User: The target is a hemerythrin-like domain-containing protein from Geomonas.

Target sequence: MSVIEWNDSYAVGLPEIDEHHRHLLSLFDKTYQLFLEKKHRSELEEVIDELINYATYHFAVEERLMAEYRYPQRSAHQQLHASFIDRITTQQLDFYSGRTTLALELVVMLRDWILNHILEADRAFAVQIHACEPAPAEETESNQAVGVVITL

Starting nanobody sequence: EVQLQASGGGFVQPGGSLRLSCAASGYISGFWIIGWFRQAPGKEREFVSAISTSYKGTTYYADSVKGRFTISRDNSKNTVYLQMNSLRAEDTATYYCAPAYYFSGEIRPITSFYWGQGTQVTVSS

This is the structural model for those sequences.
């Protein structure tokens, strides 16, 4: 049984970001299903790695878009992303080292965090984009990406 | 912004070895996958190898390079290495490193990042 399903009310109105959100929720649901099925911990570790990896990809895309639109709350939003990564990395390290088992409460808390992020922070960004002047009309065809700056 | 710079290419005879380096400048956060991709003239870029920056450090290899290439990382130097052994003429290409993500059984590059110039590997008799 799915613990979370995409709801159209979750859409923030940015198609690429909405697609990322759909996939994050599906990876979370897969994590939950493997937890319920009591699958071998290596399978759970793999899905958690995939979820975190996709989240960092999504965050990078989002932060680049925020820079493009000169979103005033970009730094605060980046801190929300960093905080999420820090929390789940800490839990992942404890899980991998055997200091704890992944508890249902942790899984639900991560679900709620992801949904709150979508419904509050990412929605606020989407609203601001619709109010702001869009990015330059034409991006170059060359792959001149400066890259997303990632702080250690 | 992360910037990844590939280096270590060169000219080598078939059967030879080279070691490529992918040095990160700027900052890296989270659980990125760093991948090597290559492009020969007139061909599309193809996946070569990747390594996860997670605690487990999972490695990935294209079938064409398994057993010949080894990917590794040195977190203290923010660098990923690709050791290429038993090189063949078909390994001739420009090699790029890029951040990547896993999706549906595939390693895909994050195309919004600039790939840079890459490093040329030429295997010629």
């Amino acid at each position: 049984m799915s613990v979370i399903e995409w709801n159209d009310s979750y859409a923030v109105g940015l198609p690429e970001i909405d697609e990322h959100h759909r996939h994050l929720l599906s990876l979370f649901d897969k994590t939950y299903q493997l937890f319920l099925e009591k699958k071998h911990r290596s399978e759970l570790e793999e899905v958690i790695d995939e979820l975190i990896n996709y989240a960092t990809y999504h965050f990078a895309v989002e932060e680049r878009l925020m820079a493009e639109y000169r979103y005033p709350q970009r730094s605060a939003h980046q801190q929300l992303h960093a905080s999420f990564i820090d929390r789940i990395t800490t839990q992942q390290l404890d899980f991998y080292s055997g200091r704890t088992t992944l508890a249902l409460e942790l899984v639900v808390m991560l679900r709620d965090w992801i949904l709150n992020h979508i419904l509050e922070a990412d929605r606020a960004f989407a609203v601001q984009i619709h109010a702001c002047e869009p990015a330059p009309a034409e991006e170059t065809e060359s792959n001149q990406a400066v890259g997303v700056v990632i702080t250690l | 912004e992360v910037q990844l710079q590939a280096s270590g290419g060169g000219f080598v005879q078939p059967g030879g070895s080279l070691r490529l380096s992918c040095a990160a400048s700027g900052y890296i956060s989270g659980f990125w996958i760093i991948g090597w991709f290559r492009q020969a003239p007139g061909k599309e870029r193809e996946f070569v190898s990747a390594i996860s920056t997670s605690y487990k450090g999972t490695t990935y290899y294209a079938d064409s390079v398994k057993g010949r290439f080894t990917i590794s990382r040195d977190n203290s130097k923010n660098t990923v290495y690709l050791q290429m052994n038993s090189l063949r003429a078909e390994d001739t290409a420009t090699y790029y490193c890029a951040p990547a993500y896993y999706f549906s059984g595939e390693i895909r590059p994050i195309t919004s990042f600039y790939w840079g110039q890459g490093t040329q590997v030429t295997v010629s008799s």

All structures and binding changes here are computed predictions, unconfirmed by measurement.

Label the binder variant W to Q at position 32 as a gain, a loss or neutral for binding.

Advisor: A large predicted loss. In the parent, binder W32 in CDR1 rests against target T56 and I150, while the variant has no reliable modelled placement. Glutamine probably cannot replace tryptophan's broad nonpolar surface, so the parent stays.

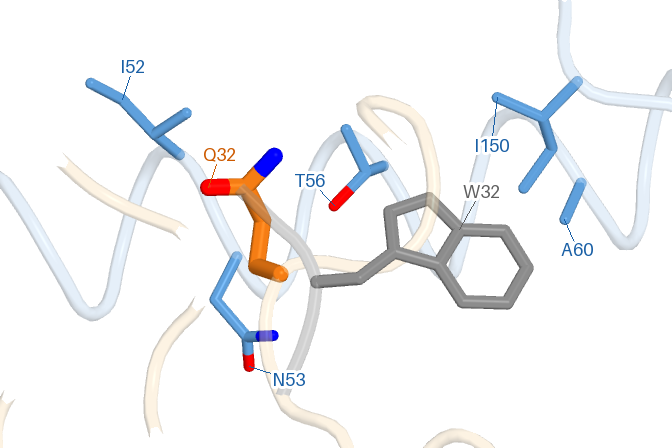
W to Q at position 32 on the parent's pose, with the old side chain gray, the new one orange and target residues, including T56 and I150, blue. Here and below, any dashes link polar atoms that lie close in one sampled model; the text goes by what most predictions agree on, which may be fewer bonds.

User: Does F to R at position 113 impair binding?

Advisor: Yes, predicted binding is severely impaired. Binder F113 in CDR3 lies against target V148, and with arginine no dependable complex emerges. A charged group may suit this nonpolar contact poorly. F113 stays.

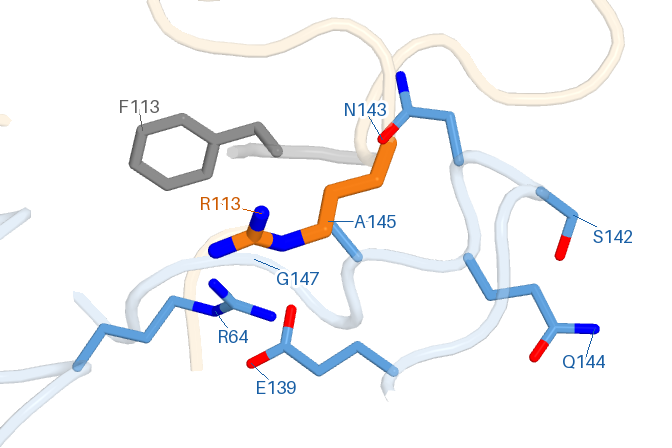
F to R at position 113 on the parent's pose, near target R64, E139 and A145.

User: Does A to R at position 100 make a better or a worse binder?

Advisor: A much worse one, as modelled. Binder A100 in CDR3 makes a backbone hydrogen bond to target N53, whereas the variant's placement is uncertain. That bond needs no long side chain, and arginine may crowd the loop. A100 stays.

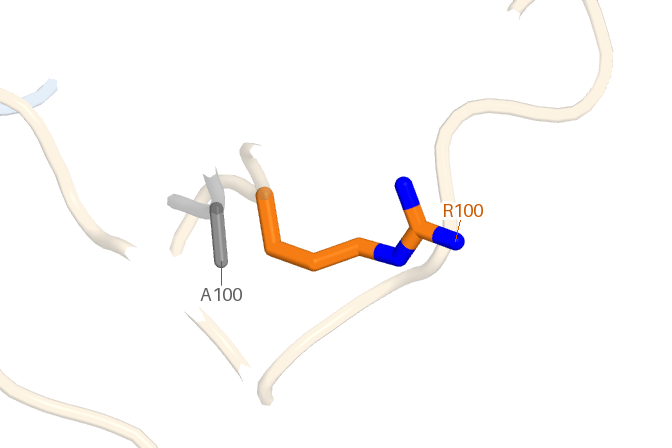
A to R at position 100, with no target residue close enough to show.

User: Is Y to Q at position 101, with S to T at position 112, a gain, a loss or neutral?

Advisor: A large computed loss. Binder Y101 packs against target Y54 and Y57, while binder S112 only grazes target R64 and A145. The variant finds no convincing pose. Lost aromatic packing is a plausible cause, but the two effects cannot be separated. Neither mutation is kept.

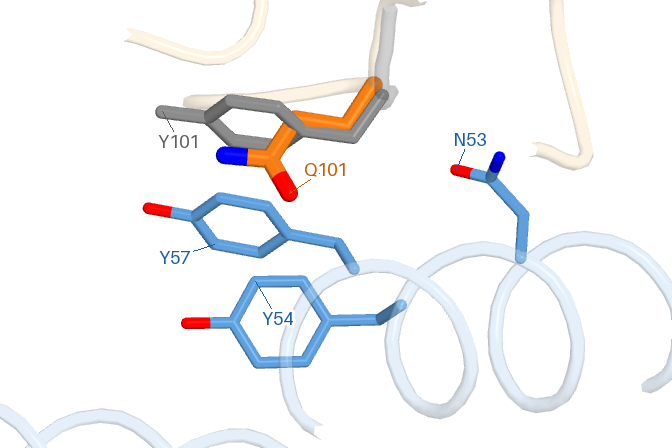
Y to Q at position 101 on the parent's pose, beside target N53, Y54 and Y57.

User: Does Y to E at position 55 impair binding?

Advisor: Yes, binding is expected to fall sharply. Binder Y55 in CDR2 covers target L93 and Y96, and the variant cannot be placed reliably. This largely nonpolar patch probably prefers a ring to a carboxylate, which is costly to bury. Y55 stays.

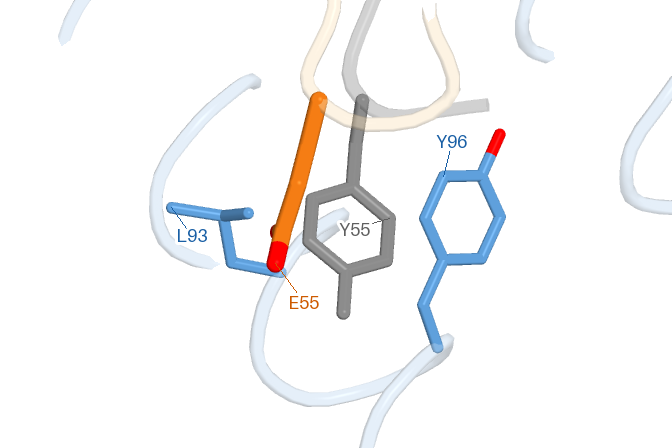
Y to E at position 55, beside target L93 and Y96.

User: Is the binder better or worse with Y to M at position 27?

Advisor: Better, by prediction. Binder Y27 in CDR1 touches target L152, whereas M27 has no consistent target partner and the pose shifts. The contacts do not explain the improvement. This variant becomes the parent.

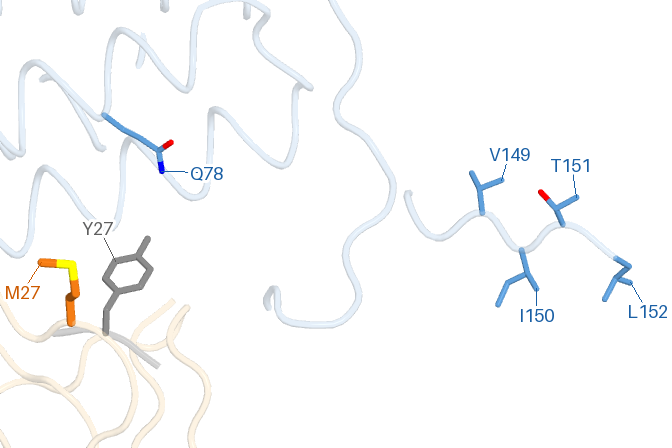
Y to M at position 27, near target I150 and L152.

User: Label Y to W at position 101 as a gain, a loss or neutral.

Advisor: A large predicted loss. Binder Y101 fits against target Y54 and Y57, but tryptophan leaves the complex poorly defined. Being aromatic is apparently not enough here, and tyrosine's size or hydroxyl may matter. Y101 stays.

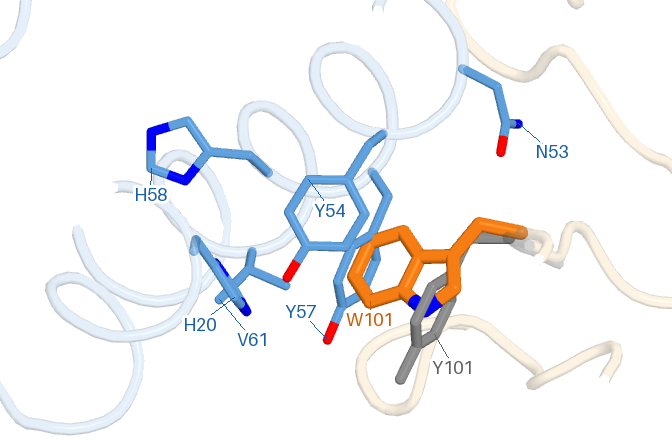
Y to W at position 101 on the parent's pose, near target Y54, Y57 and H58.

User: Does I to R at position 110, with S to G at position 112, impair binding?

Advisor: Yes, modelled binding is impaired. Binder R110 keeps isoleucine's contact with target Y57 and adds a hydrogen bond to target T56. Binder G112, however, only brushes target R64, losing serine's hydrogen bond and packing there.

As the pose shifts, binder F31 reaches target I85 and binder T111 hydrogen-bonds to target Y57, but binder W32 leaves target T56. The new contacts apparently do not repay the losses, though neither mutation can be blamed alone. The parent stays.

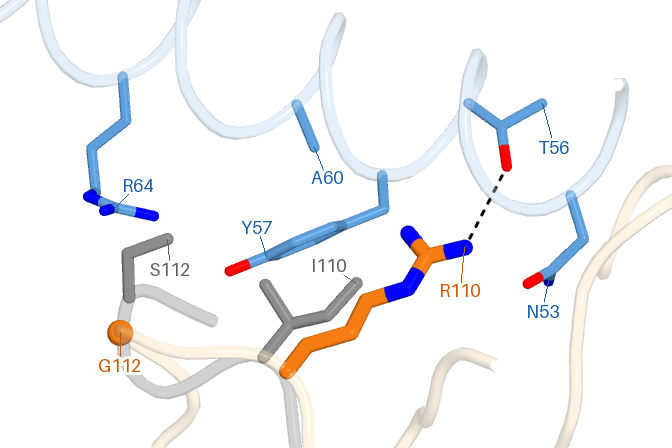
I to R at position 110 and S to G at position 112, near target T56, Y57 and R64.

User: Does I to Y at position 110 give a better or a worse binder?

Advisor: A better one, as computed. Binder I110 contacts target Y57, and Y110 extends that packing to target A60. The pose adjusts, and binder T111 gains a hydrogen bond to target Y57. The ring may cover this helical surface more fully. Y110 joins M27 in the parent.

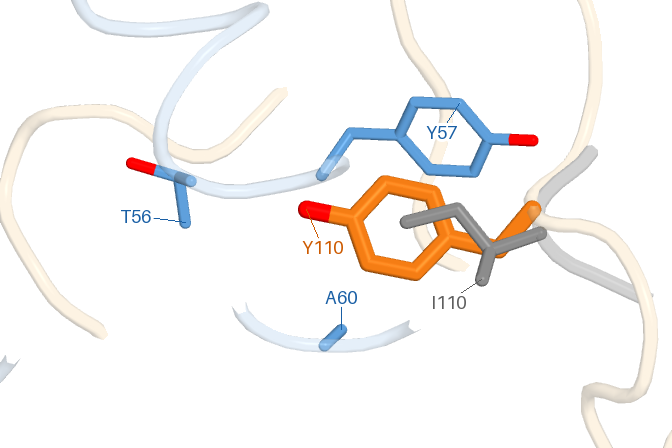
I to Y at position 110, beside target T56, Y57 and A60.

User: Is I to Y at position 33 a gain, a loss or neutral?

Advisor: A large modelled loss. Binder I33 in CDR1 sits against target N53, and tyrosine yields no trustworthy arrangement. There may be too little room for a ring, so I33 stays.

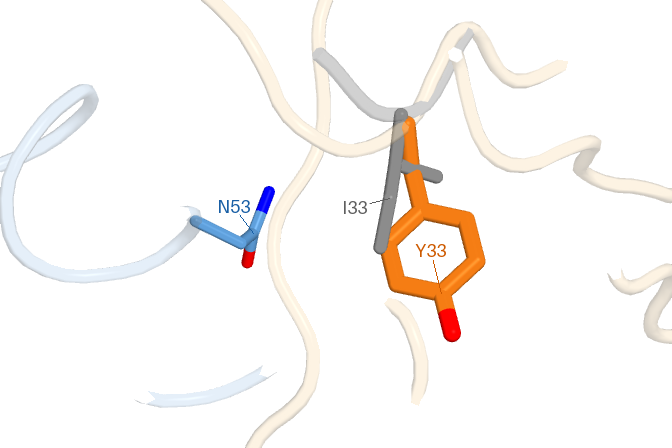
I to Y at position 33 on the parent's pose, beside target N53.

User: Does Y to K at position 110 impair binding?

Advisor: Yes, predicted binding drops steeply. Binder Y110 spans target Y57 and A60, while the lysine variant has no settled pose. This patch seems to favor hydrophobic bulk over a flexible, charged chain. The parent is unchanged.

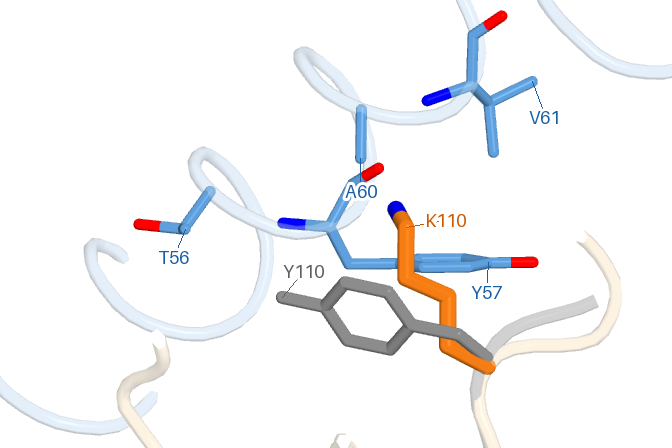
Y to K at position 110 on the parent's pose, near target Y57 and A60.

User: Is the binder better or worse with F to V at position 31 and Y to R at position 101?

Advisor: Far worse, by prediction. Binder F31 contacts target I52 and Q92 and has a backbone hydrogen bond to target N53, while binder Y101 meets target Y54 and Y57. The variant cannot be positioned with confidence. Losing either ring could be responsible, and both mutations are dropped.

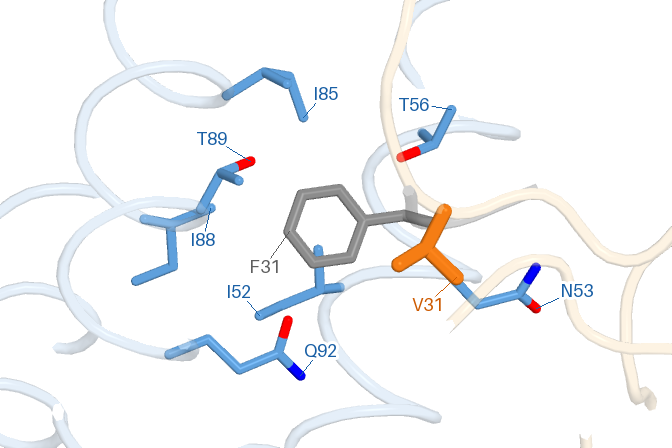
F to V at position 31 on the parent's pose, near target I52, N53 and Q92.

User: Label Y to E at position 101 as a gain, a loss or neutral.

Advisor: A large expected loss. With glutamate in place of binder Y101, no reliable complex appears. A short, charged side chain probably cannot reproduce the ring's fit against target Y54 and Y57. Y101 stays.

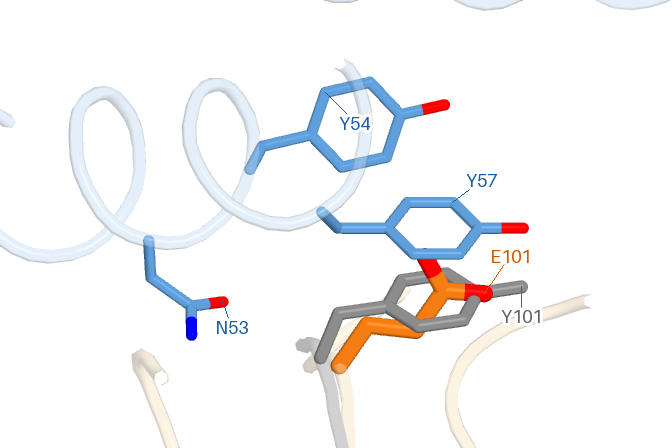
Y to E at position 101 on the parent's pose, beside target Y54 and Y57.

User: Does W to I at position 32, with A to R at position 100, impair binding?

Advisor: Yes, computed binding is badly impaired. Binder W32 leans on target T56, and binder A100 now only skims target N53. The variant's contacts are uncertain. R100 alone fares very poorly in the starting design and might suffice here, leaving the effect of I32 unknown. Neither is kept.

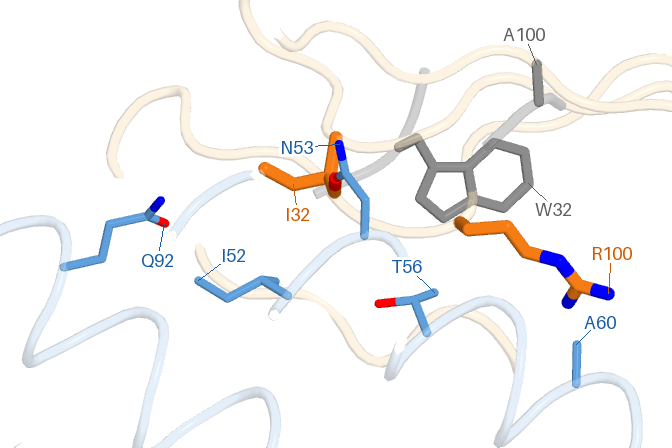
W to I at position 32 and A to R at position 100, with target N53, T56 and A60.

User: Do I to S at position 33 and Y to L at position 101 make a better or a worse binder?

Advisor: A much worse one, as predicted. Binder I33 touches target N53 and binder Y101 touches target Y54 and Y57, but the variant has no clear placement. Smaller side chains may leave gaps at either site, and their effects are not separable. The parent stays.

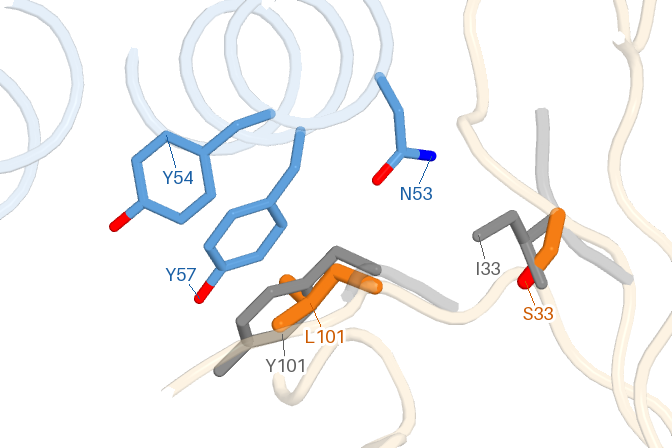
I to S at position 33 and Y to L at position 101, near target N53, Y54 and Y57.

User: Is F to Y at position 31, with Y to I at position 110, a gain, a loss or neutral?

Advisor: A predicted gain. Binder Y31 keeps phenylalanine's contacts with target I52, N53 and Q92. It adds packing against target D49, N53 and T89, a backbone hydrogen bond to target T56 and a hydrogen bond to target Q92, presumably through its hydroxyl.

Binder I110 still touches target Y57 but gives up target A60, which binder W32 and F113 now reach. Binder T111 loses its hydrogen bond to target Y57.

Both mutations are carried forward. Since I110 is a reversion, only Y31 distinguishes this variant from the earlier parent with M27 alone. That points to a benefit from Y31, without showing whether the reversion helps.

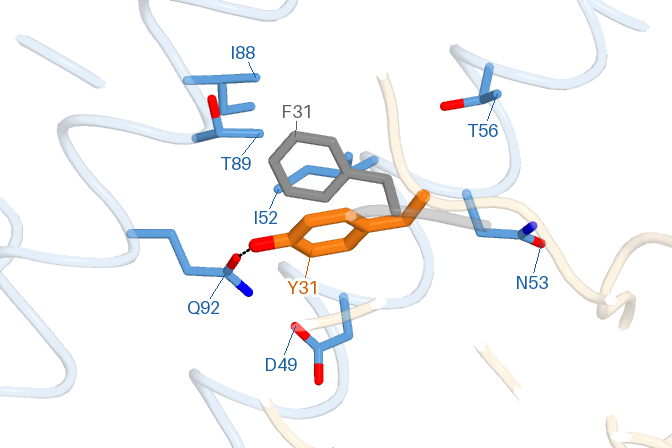
F to Y at position 31, among target D49, I52, N53, T56, T89 and Q92.

User: Which design is best overall, and what does this target want from a binder?

Advisor: The best carries Y to M at position 27 and F to Y at position 31. It is predicted to bind far better than the start, with a confidently modelled interface.

Final sequence: EVQLQASGGGFVQPGGSLRLSCAASGMISGYWIIGWFRQAPGKEREFVSAISTSYKGTTYYADSVKGRFTISRDNSKNTVYLQMNSLRAEDTATYYCAPAYYFSGEIRPITSFYWGQGTQVTVSS

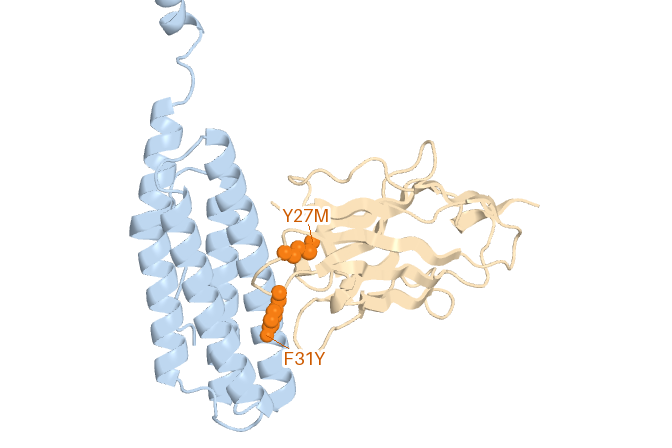
The whole final complex, with the target pale blue, the binder pale orange and side chains that differ from the start as orange spheres.

The predictions favor aromatic packing on the target's helices, supported by polar bonds. They prefer tyrosine at binder position 31 to pack and hydrogen-bond at target Q92, at 55 to cover target L93 and Y96, and at 101 to fit target Y54 and Y57. They also favor binder W32 over target T56 and A60, binder F113 beside target A60, compact binder I33 against target N53, and isoleucine or tyrosine at binder position 110 on target Y57. Binder M27 is preferred despite lacking a steady contact.

Binder K56 forms a salt bridge with target E45, binder Y102 meets target E50 and N53, and binder F103 touches target H23, but no variant tests these positions.

The predictions argue against replacing binder Y101, even with tryptophan, against adding bulk at binder positions 33 and 100, and against trading the interface's rings for charged or strongly polar side chains.